The target is a regulator of ribonuclease activity B domain-containing protein from Actinomycetes, possibly just one domain of it: MGLFKRRPPAPVTGHAGDDATLAQLVRLRVDLTRPRLWEHFLYCADAAGQRFLEARARHAGWDVAAVASGHGIVASRADLPVDASTVPEARTFFESLAAHVDGGEYDGWGAEGD

The starting binder is a nanobody of 125 residues: QVQLVESGGGSVQAGGSLRLSCAASGYTRSIKIVGWFRQAPGKEREGVAALLVRVGRTYYADSVKGRFTVSLDNAKNTVYLQMNSLKPEDTALYYCAAAIPHLRPVFSPDYYDYWGQGTQVTVSA

Backbone model:
Amino acid sequence: MGLFKRRPPAPVTGHAGDDATLAQLVRLRVDLTRPRLWEHFLYCADAAGQRFLEARARHAGWDVAAVASGHGIVASRADLPVDASTVPEARTFFESLAAHVDGGEYDGWGAEGD
Amino acid sequence: QVQLVESGGGSVQAGGSLRLSCAASGYTRSIKIVGWFRQAPGKEREGVAALLVRVGRTYYADSVKGRFTVSLDNAKNTVYLQMNSLKPEDTALYYCAAAIPHLRPVFSPDYYDYWGQGTQVTVSA
């Protein structure tokens, strides 16, 4: 440990929910500079919407699992840091996907801690 | 904020069943995960079961797998823990907890922002 190693300030994206989640990770001393597993949650009204979400998320490089009940997906990857650059990019992408399907909703994300 | 209230605890003989309830109120739409934890006297708080609320994914500690089931009633904003085939070692104070972000591993108590006050479960031989 360095003599005056301090916890870095939480990244700021301008999105209140994302900023709160990033702040919690920093408070828990998660190292945001390292790639980690993170998961994004999308919902929709029917199976056709779910198939659309699956295909588009996979094409963009996400691993995809179906939600356990209802319709929707969990999209995950582990090769990116989770920070003020990657989080807004993912939000923009997933909000756009959700807008293309009936009942589409992007419901935020979670990440692996340390 | 979010408030959590557990109920349904009590005393039961080994082999019996109980259903715990965790009623949530406040800004509950942002909650991603609800976890059940328990703490026996002299032991650390341990995770028992968790539900990723809208996804529907469930998690169970090995010691309760096959005996306990976590579920959600959306209309009541209530998460249940159905506990079957209870054993004396299940005796503990049971807490529900909730988090806005889903962080892994899911049984780390530090990841949960909201906690109930607990409900006692006592299982006699």

The site combines a helical patch (target A20, T21, Q24, L25 and L28), strands bearing aromatic and acidic side chains (F41, Y43, W109, E39, E105 and D107), and loops that include V67 to S69, E112 and G113. Residues are numbered sequentially along each chain, not by an antibody scheme. All structures and binding outcomes here are computer predictions, not measurements. Each step changes the binder's working design, initially the starting sequence, and is carried forward only if it improves on that design.

## Step 1: Position 103

What does L103->V do in CDR3? It is predicted to impair binding. The leucine rests against target L25, while the valine variant has no reliable modelled pose. A shorter side chain that branches near the backbone may fit this spot poorly.

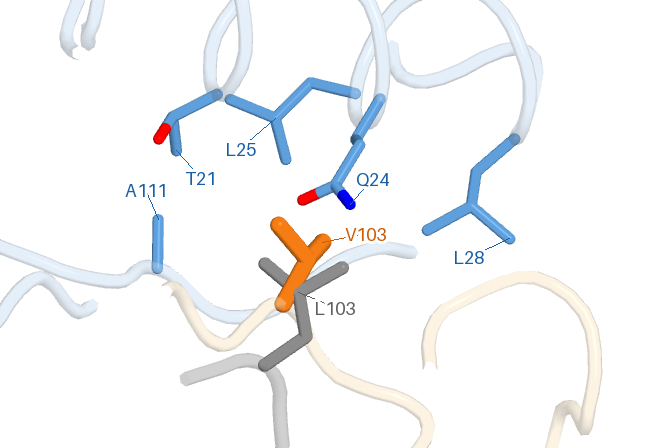
L103->V near target Q24, L25 and L28, with the old side chain gray, the new one orange and target residues blue. The close-ups each come from a single predicted structure, whose polar contacts are dashed; the description keeps to bonds found in a majority of the models.

## Step 2: Two CDR2 arginines

How do R54->H and R57->K fare together? The variant is predicted to bind far more weakly. R54 lies against target Y43 and forms salt bridges with E105 and D107, while R57 pairs with target E39. The new contacts are uncertain, but histidine is shorter and mostly neutral, so it probably cannot serve both acids.

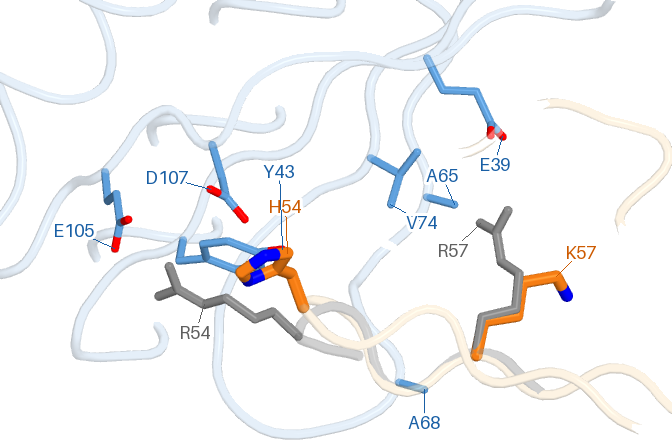
R54->H and R57->K overlaid on the earlier pose, near target E39, Y43, E105 and D107.

## Step 3: Positions 57 and 103

What follows from R57->N with L103->R? Binding is predicted to weaken. The changes remove the charge facing target E39 and put a long, charged side chain where leucine meets target L25. Arginine may be awkward there, though no dependable structure emerges and neither change is isolated.

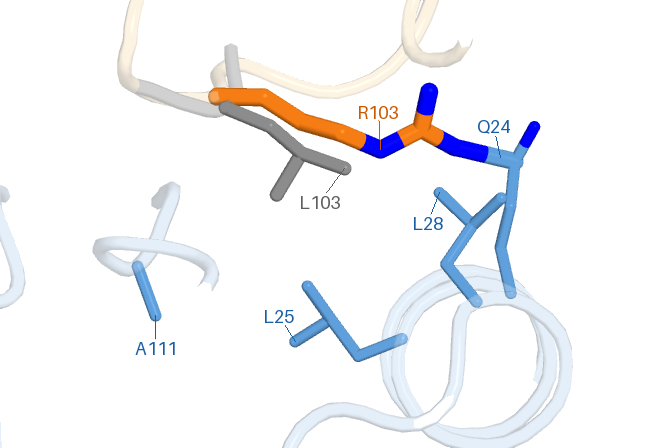
L103->R near target Q24, L25, L28 and A111.

## Step 4: Aromatics in CDR2

What is the effect of L52->W and R54->Y? They are predicted to impair binding, and the variant's placement is unclear. Tryptophan may crowd target F41, which L52 already touches. Tyrosine could lie against target Y43, but it lacks arginine's charge for E105 and D107.

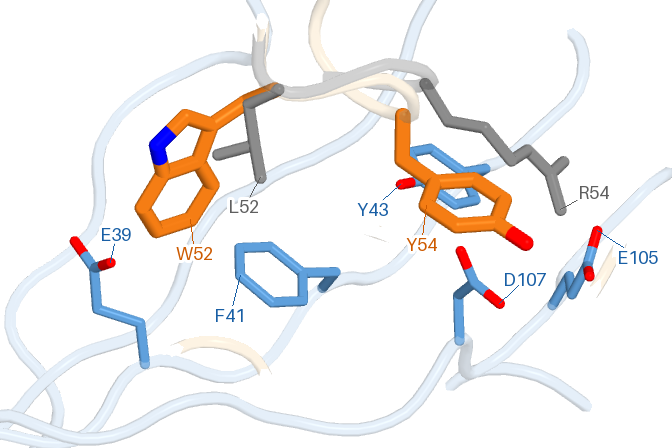
L52->W and R54->Y overlaid on the earlier pose, near target F41, Y43, E105 and D107.

## Step 5: Across CDR1 and CDR3

Where do K32->L, L103->F and D110->Q lead? Predicted binding is much weaker. K32, in CDR1, holds target D107 through a salt bridge, packing and a hydrogen bond to its backbone. Leucine cannot supply those polar links, and phenylalanine may be too bulky beside target L25. Binder D110 only grazes target L28. With the new pose unresolved, the cost cannot be divided among them.

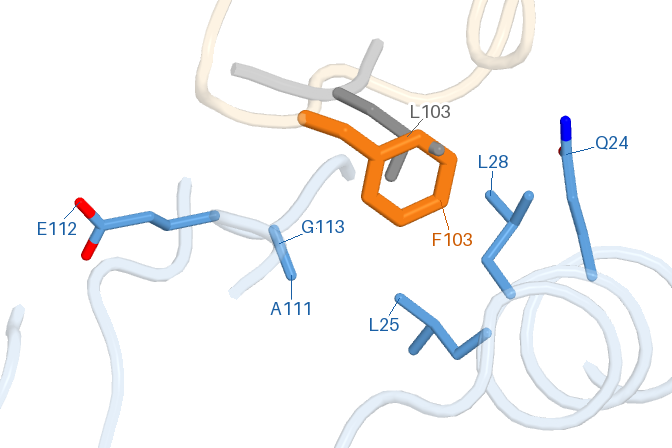
L103->F near target Q24, L25, L28 and A111.

## Step 6: Positions 55, 103 and 104

What happens with V55->P, L103->K and R104->G? The design is predicted to bind far more weakly and has no trustworthy pose. V55 makes backbone hydrogen bonds with target A68 and S69, and R104 does so with target A111 and G113 while resting on L37. Proline has no backbone NH and glycine adds flexibility, so both pairings may suffer. Lysine also brings charge next to target L25.

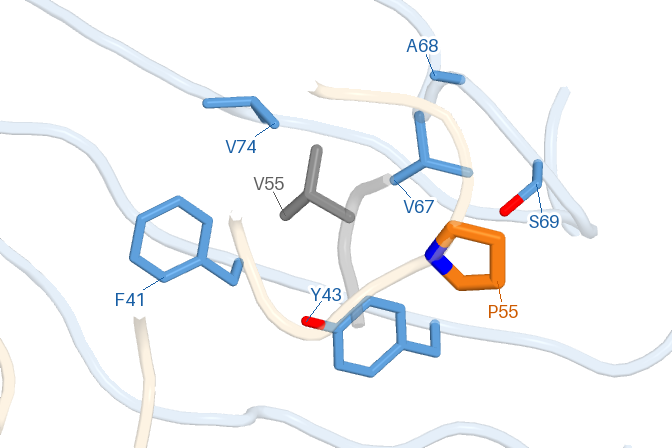
V55->P overlaid on the earlier pose, near target F41, V67, A68 and S69.

## Step 7: Position 56

How does G56->N turn out? It is predicted to impair binding. This CDR2 glycine only brushes target A68 and S69, so its contacts do not explain the loss, and asparagine's are unknown. The loop may need glycine's backbone freedom.

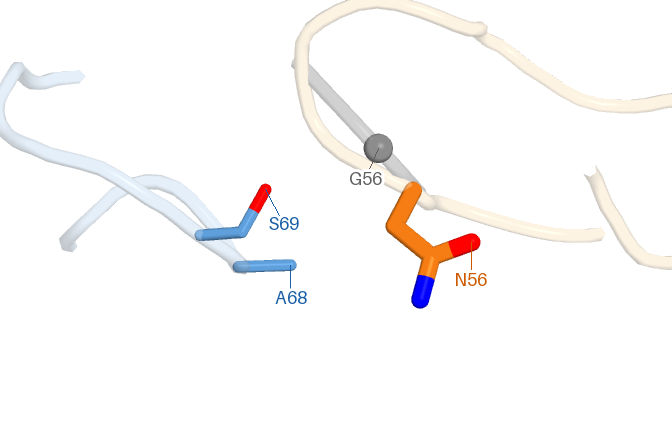
G56->N near target A68 and S69.

## Step 8: Positions 57 and 113

What do R57->K and D113->Y do as a pair? Weaker binding is predicted, with no settled pose. Lysine keeps the charge that R57 offers target E39, though with less reach. Binder D113 hydrogen-bonds to target Q24, and a bulky tyrosine may not reproduce that link. Either change could contribute.

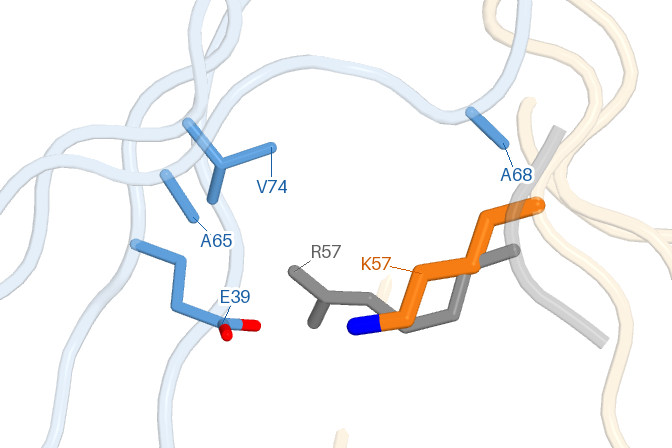
R57->K near target E39, A68 and V74.

## Step 9: Positions 54 and 55

What comes of R54->H with V55->I? The variant is predicted to bind more weakly. Histidine probably gives up R54's salt bridges with target E105 and D107. Isoleucine adds a carbon where V55 already meets target F41, V67 and V74, and may overfill that space. No firm structure is available to check either idea.

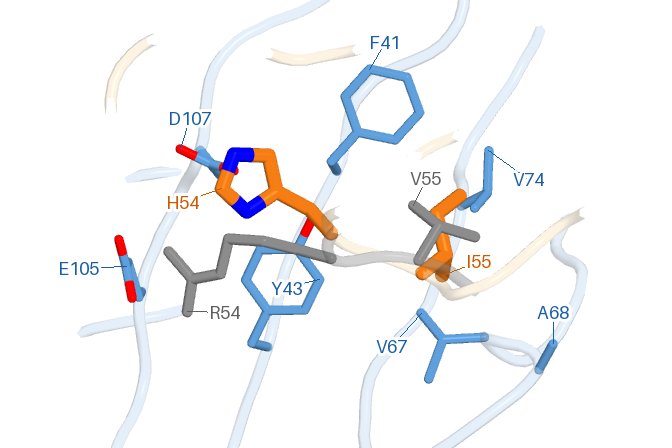
R54->H and V55->I overlaid on the earlier pose, near target F41, V67, E105 and D107.

## Step 10: Position 103

What does L103->K do by itself? It is predicted to impair binding. Lysine's position cannot be modelled with confidence, but leucine's partner, target L25, offers nothing to balance a charge. A long, positive side chain seems poorly suited here.

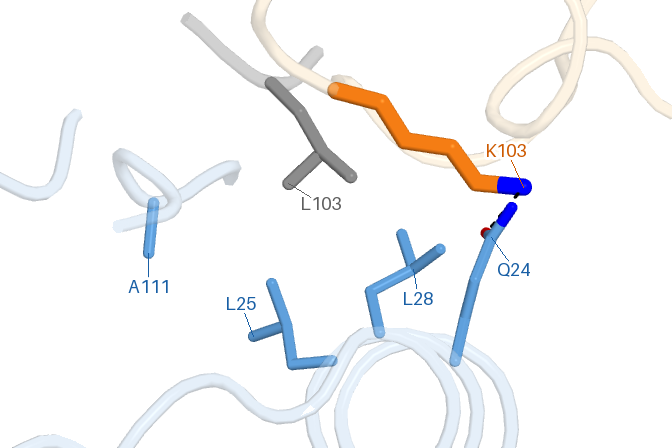
L103->K near target Q24, L25, L28 and A111.

## Step 11: Position 55

How does V55->A fare? It is predicted to improve binding, and this becomes the working design. Alanine gives up valine's contact with target V74 but still touches F41 and V67, and keeps the backbone pairing with A68 and S69. Its backbone also gains a hydrogen bond to target Y43, suggesting that a smaller side chain lets CDR2 sit more snugly. The gain comes even though binder K32 stops packing against target D107 and binder H102 loses a hydrogen bond to target E39.

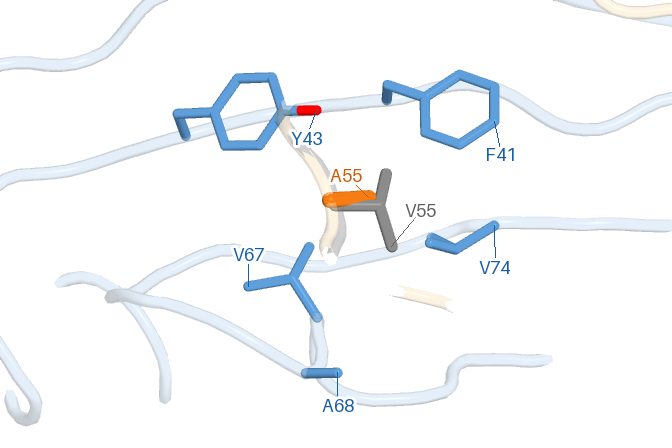
V55->A near target F41, Y43, V67 and V74.

## Step 12: Positions 55, 101 and 103

What is the result of A55->K, P101->V and L103->V? A large drop in binding is predicted, and the pose is undetermined. Lysine is probably too long for alanine's place against target F41 and V67. In CDR3, P101 now touches target Q24, and L103 touches Q24 and L25, so the valines may disturb the fit to the helix too.

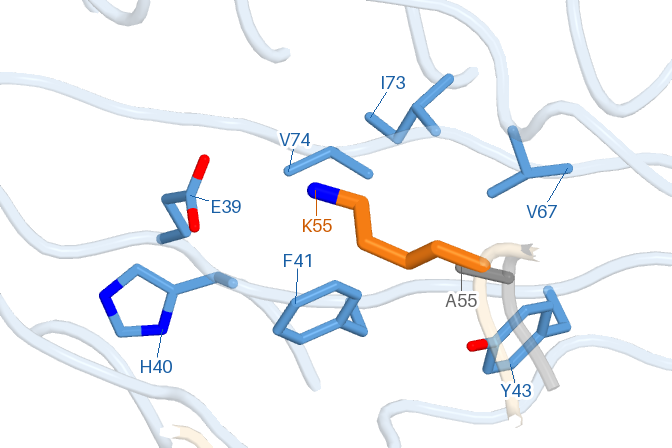
A55->K overlaid on the earlier pose, near target F41, Y43, V67 and V74.

## Step 13: Positions 32 and 54

How does the design respond to K32->N and R54->S? It is predicted to bind much more weakly. K32 and R54 both form salt bridges with target D107, and R54 also engages E105 and Y43. The new arrangement is uncertain, but two short, neutral side chains would leave this acidic patch without either charged partner.

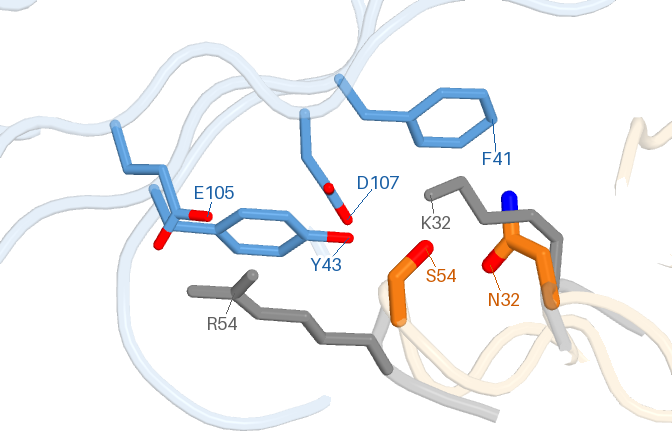
K32->N and R54->S overlaid on the earlier pose, near target Y43, E105 and D107.

## Step 14: Positions 32 and 57

What happens with K32->E and R57->P? Together they are predicted to impair binding severely, leaving no credible pose. Glutamate would repel target D107, which lysine attracts. Proline removes the salt bridge to target E39 and, perhaps more importantly, restricts the CDR2 backbone.

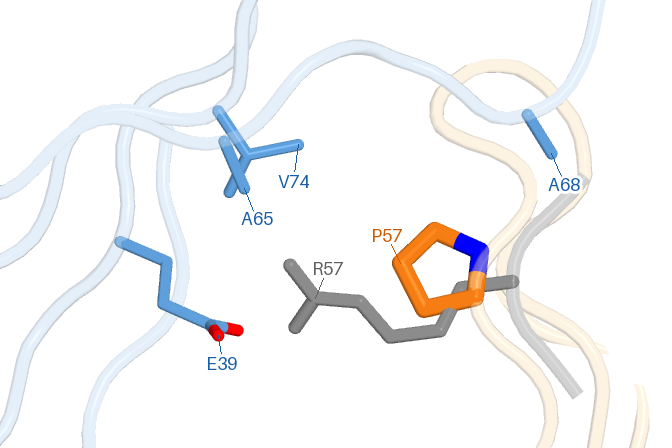
R57->P near target E39, A68 and V74.

## Step 15: Positions 54 and 102

What do R54->W and H102->K bring? Far weaker binding is predicted. Tryptophan cannot replace R54's salt bridges with target E105 and D107. H102 lies against target F41 and G110, a surface that may suit a flat ring better than a flexible, charged chain. The variant's own contacts remain unknown.

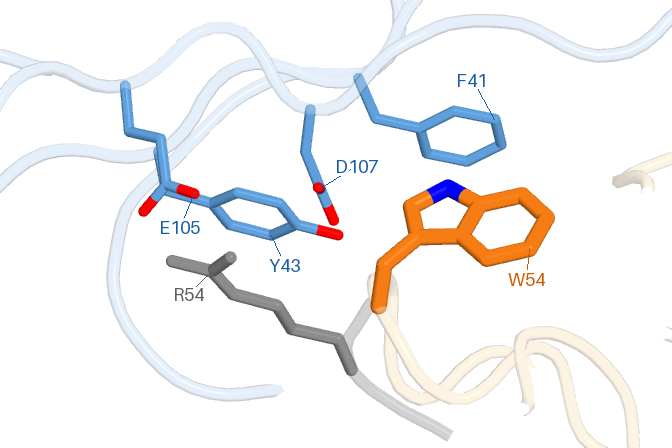
R54->W overlaid on the earlier pose, near target F41, Y43, E105 and D107.

## Step 16: Positions 54 and 101

Where do R54->D and P101->V leave the design? It is predicted to bind far more weakly, without a reliable pose. Aspartate puts a negative charge where arginine pairs with target E105 and D107, making repulsion a likely cause. The part played by valine, replacing the proline against target Q24, cannot be separated out.

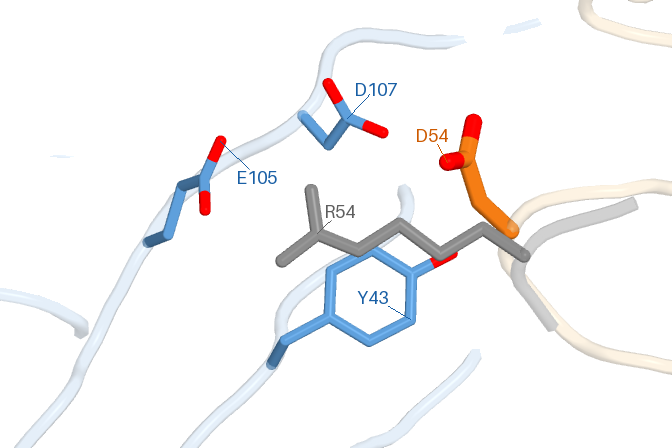
R54->D overlaid on the earlier pose, near target Y43, E105 and D107.

## Step 17: Positions 57, 100 and 101

What follows from R57->K, I100->V and P101->L? The variant is predicted to bind more tightly, and all three changes enter the working design. Where proline touches target Q24, leucine covers both T21 and Q24, although binder L103 loses its own Q24 contact. Position 100 has no lasting contact with the target before or after. K57 only skims target A68, so the old salt bridge from this position to E39 appears dispensable. Wider contact with the helix is a plausible source of the gain, but no change is tested alone.

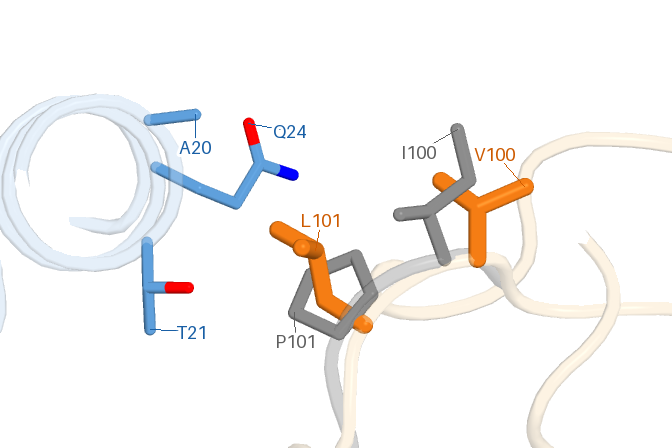
P101->L and I100->V near target A20, T21 and Q24.

## Step 18: Positions 57 and 103

What is the effect of K57->A with L103->N? The design is predicted to bind far more tightly, and both changes are kept. Alanine, like lysine, makes only glancing contact with target A68. Asparagine retains leucine's packing on target L25 and adds hydrogen bonds to Q24 and to the backbones of T21 and A111. Its compact amide ties helix to strand, which may explain the gain, though alanine could contribute.

Neighbouring contacts shift too. Binder L101 reaches target A20, binder H102 meets target W109, and binder D110 settles against target L28. Meanwhile, R54 loses its salt bridge to target D107, and H102 loses its backbone hydrogen bond with target A111.

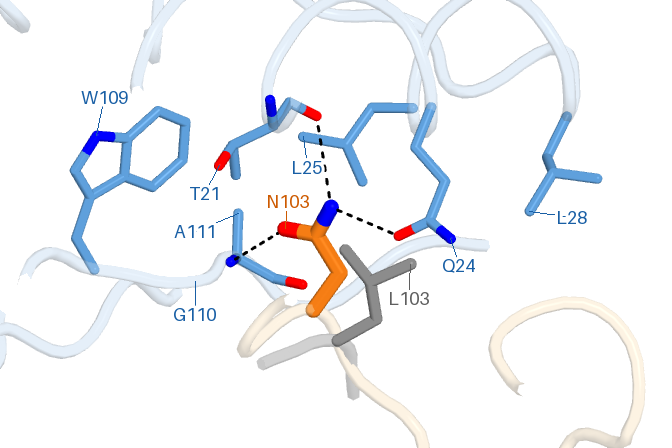
L103->N near target T21, Q24, L25 and A111.

## Step 19: Positions 54, 104 and 113

What do R54->N, R104->Q and D113->R do together? They are predicted to impair binding greatly, so the working design stands. R54 rests on target Y43 and pairs with E105. R104 now forms a salt bridge with target E39 and lies against E112, besides its backbone bonds to A111 and G113. Neutral replacements would forfeit both salt bridges, whereas binder D113 has just a light contact with target Q24 to lose. No convincing pose is found for the variant.

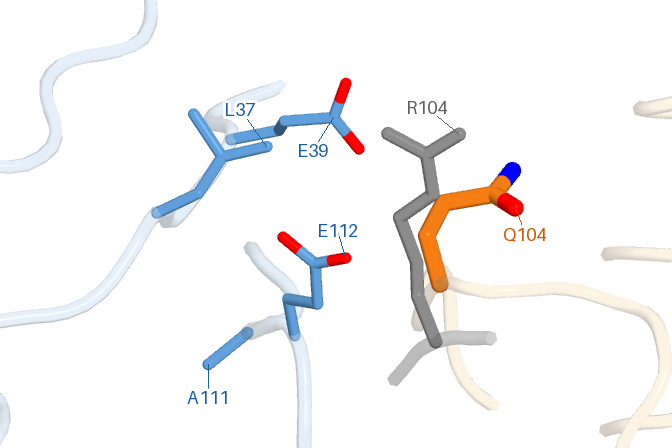
R104->Q overlaid on the earlier pose, near target L37, E39, A111 and E112.

## What the target wants

The best design is the one from step 18, which differs from the start by V55->A, R57->A, I100->V, P101->L and L103->N. It has a confidently modelled interface and is predicted to bind far more tightly than the starting nanobody: QVQLVESGGGSVQAGGSLRLSCAASGYTRSIKIVGWFRQAPGKEREGVAALLVRAGATYYADSVKGRFTVSLDNAKNTVYLQMNSLKPEDTALYYCAAAVLHNRPVFSPDYYDYWGQGTQVTVSA

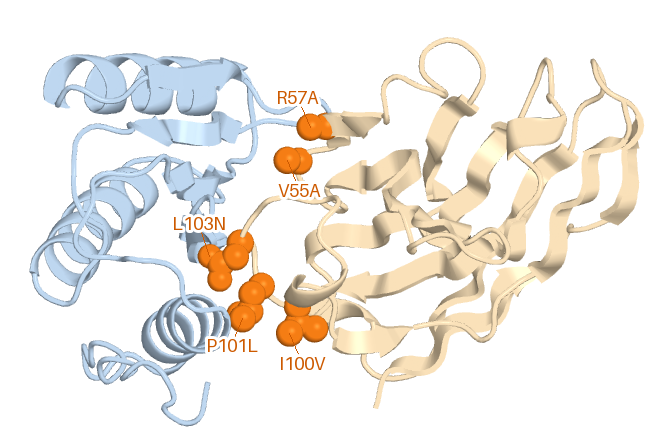
The whole final complex, with the target pale blue, the binder pale orange and side chains that differ from the start shown as orange spheres.

The predictions favor positive side chains facing the target's acids: binder K32 for D107, R54 for E105, and R104 for E39. Every variant that replaces one of these fares worse, although each also carries other changes. A charge at binder position 57 appears unnecessary.

Around target F41, they favor binder L52, the ring of H102 and a small residue at 55. Alanine there is the one gain traced to a single change, and its backbone bonds to target Y43, A68 and S69. Glycine is preferred to asparagine at binder position 56.

Along the helix, the favored design places leucine at binder position 101, against target A20, T21 and Q24, with binder D110 and Y111 on target L28. At 103 it uses asparagine, which can touch target L25 while hydrogen-bonding to both helix and strand.

The predictions argue against valine or lysine at 103 and, less directly, arginine or phenylalanine. They also discourage bulk at 52 or 55, proline at 55 or 57, glycine at 104, and above all neutral or acidic replacements for the binder's K32, R54 and R104.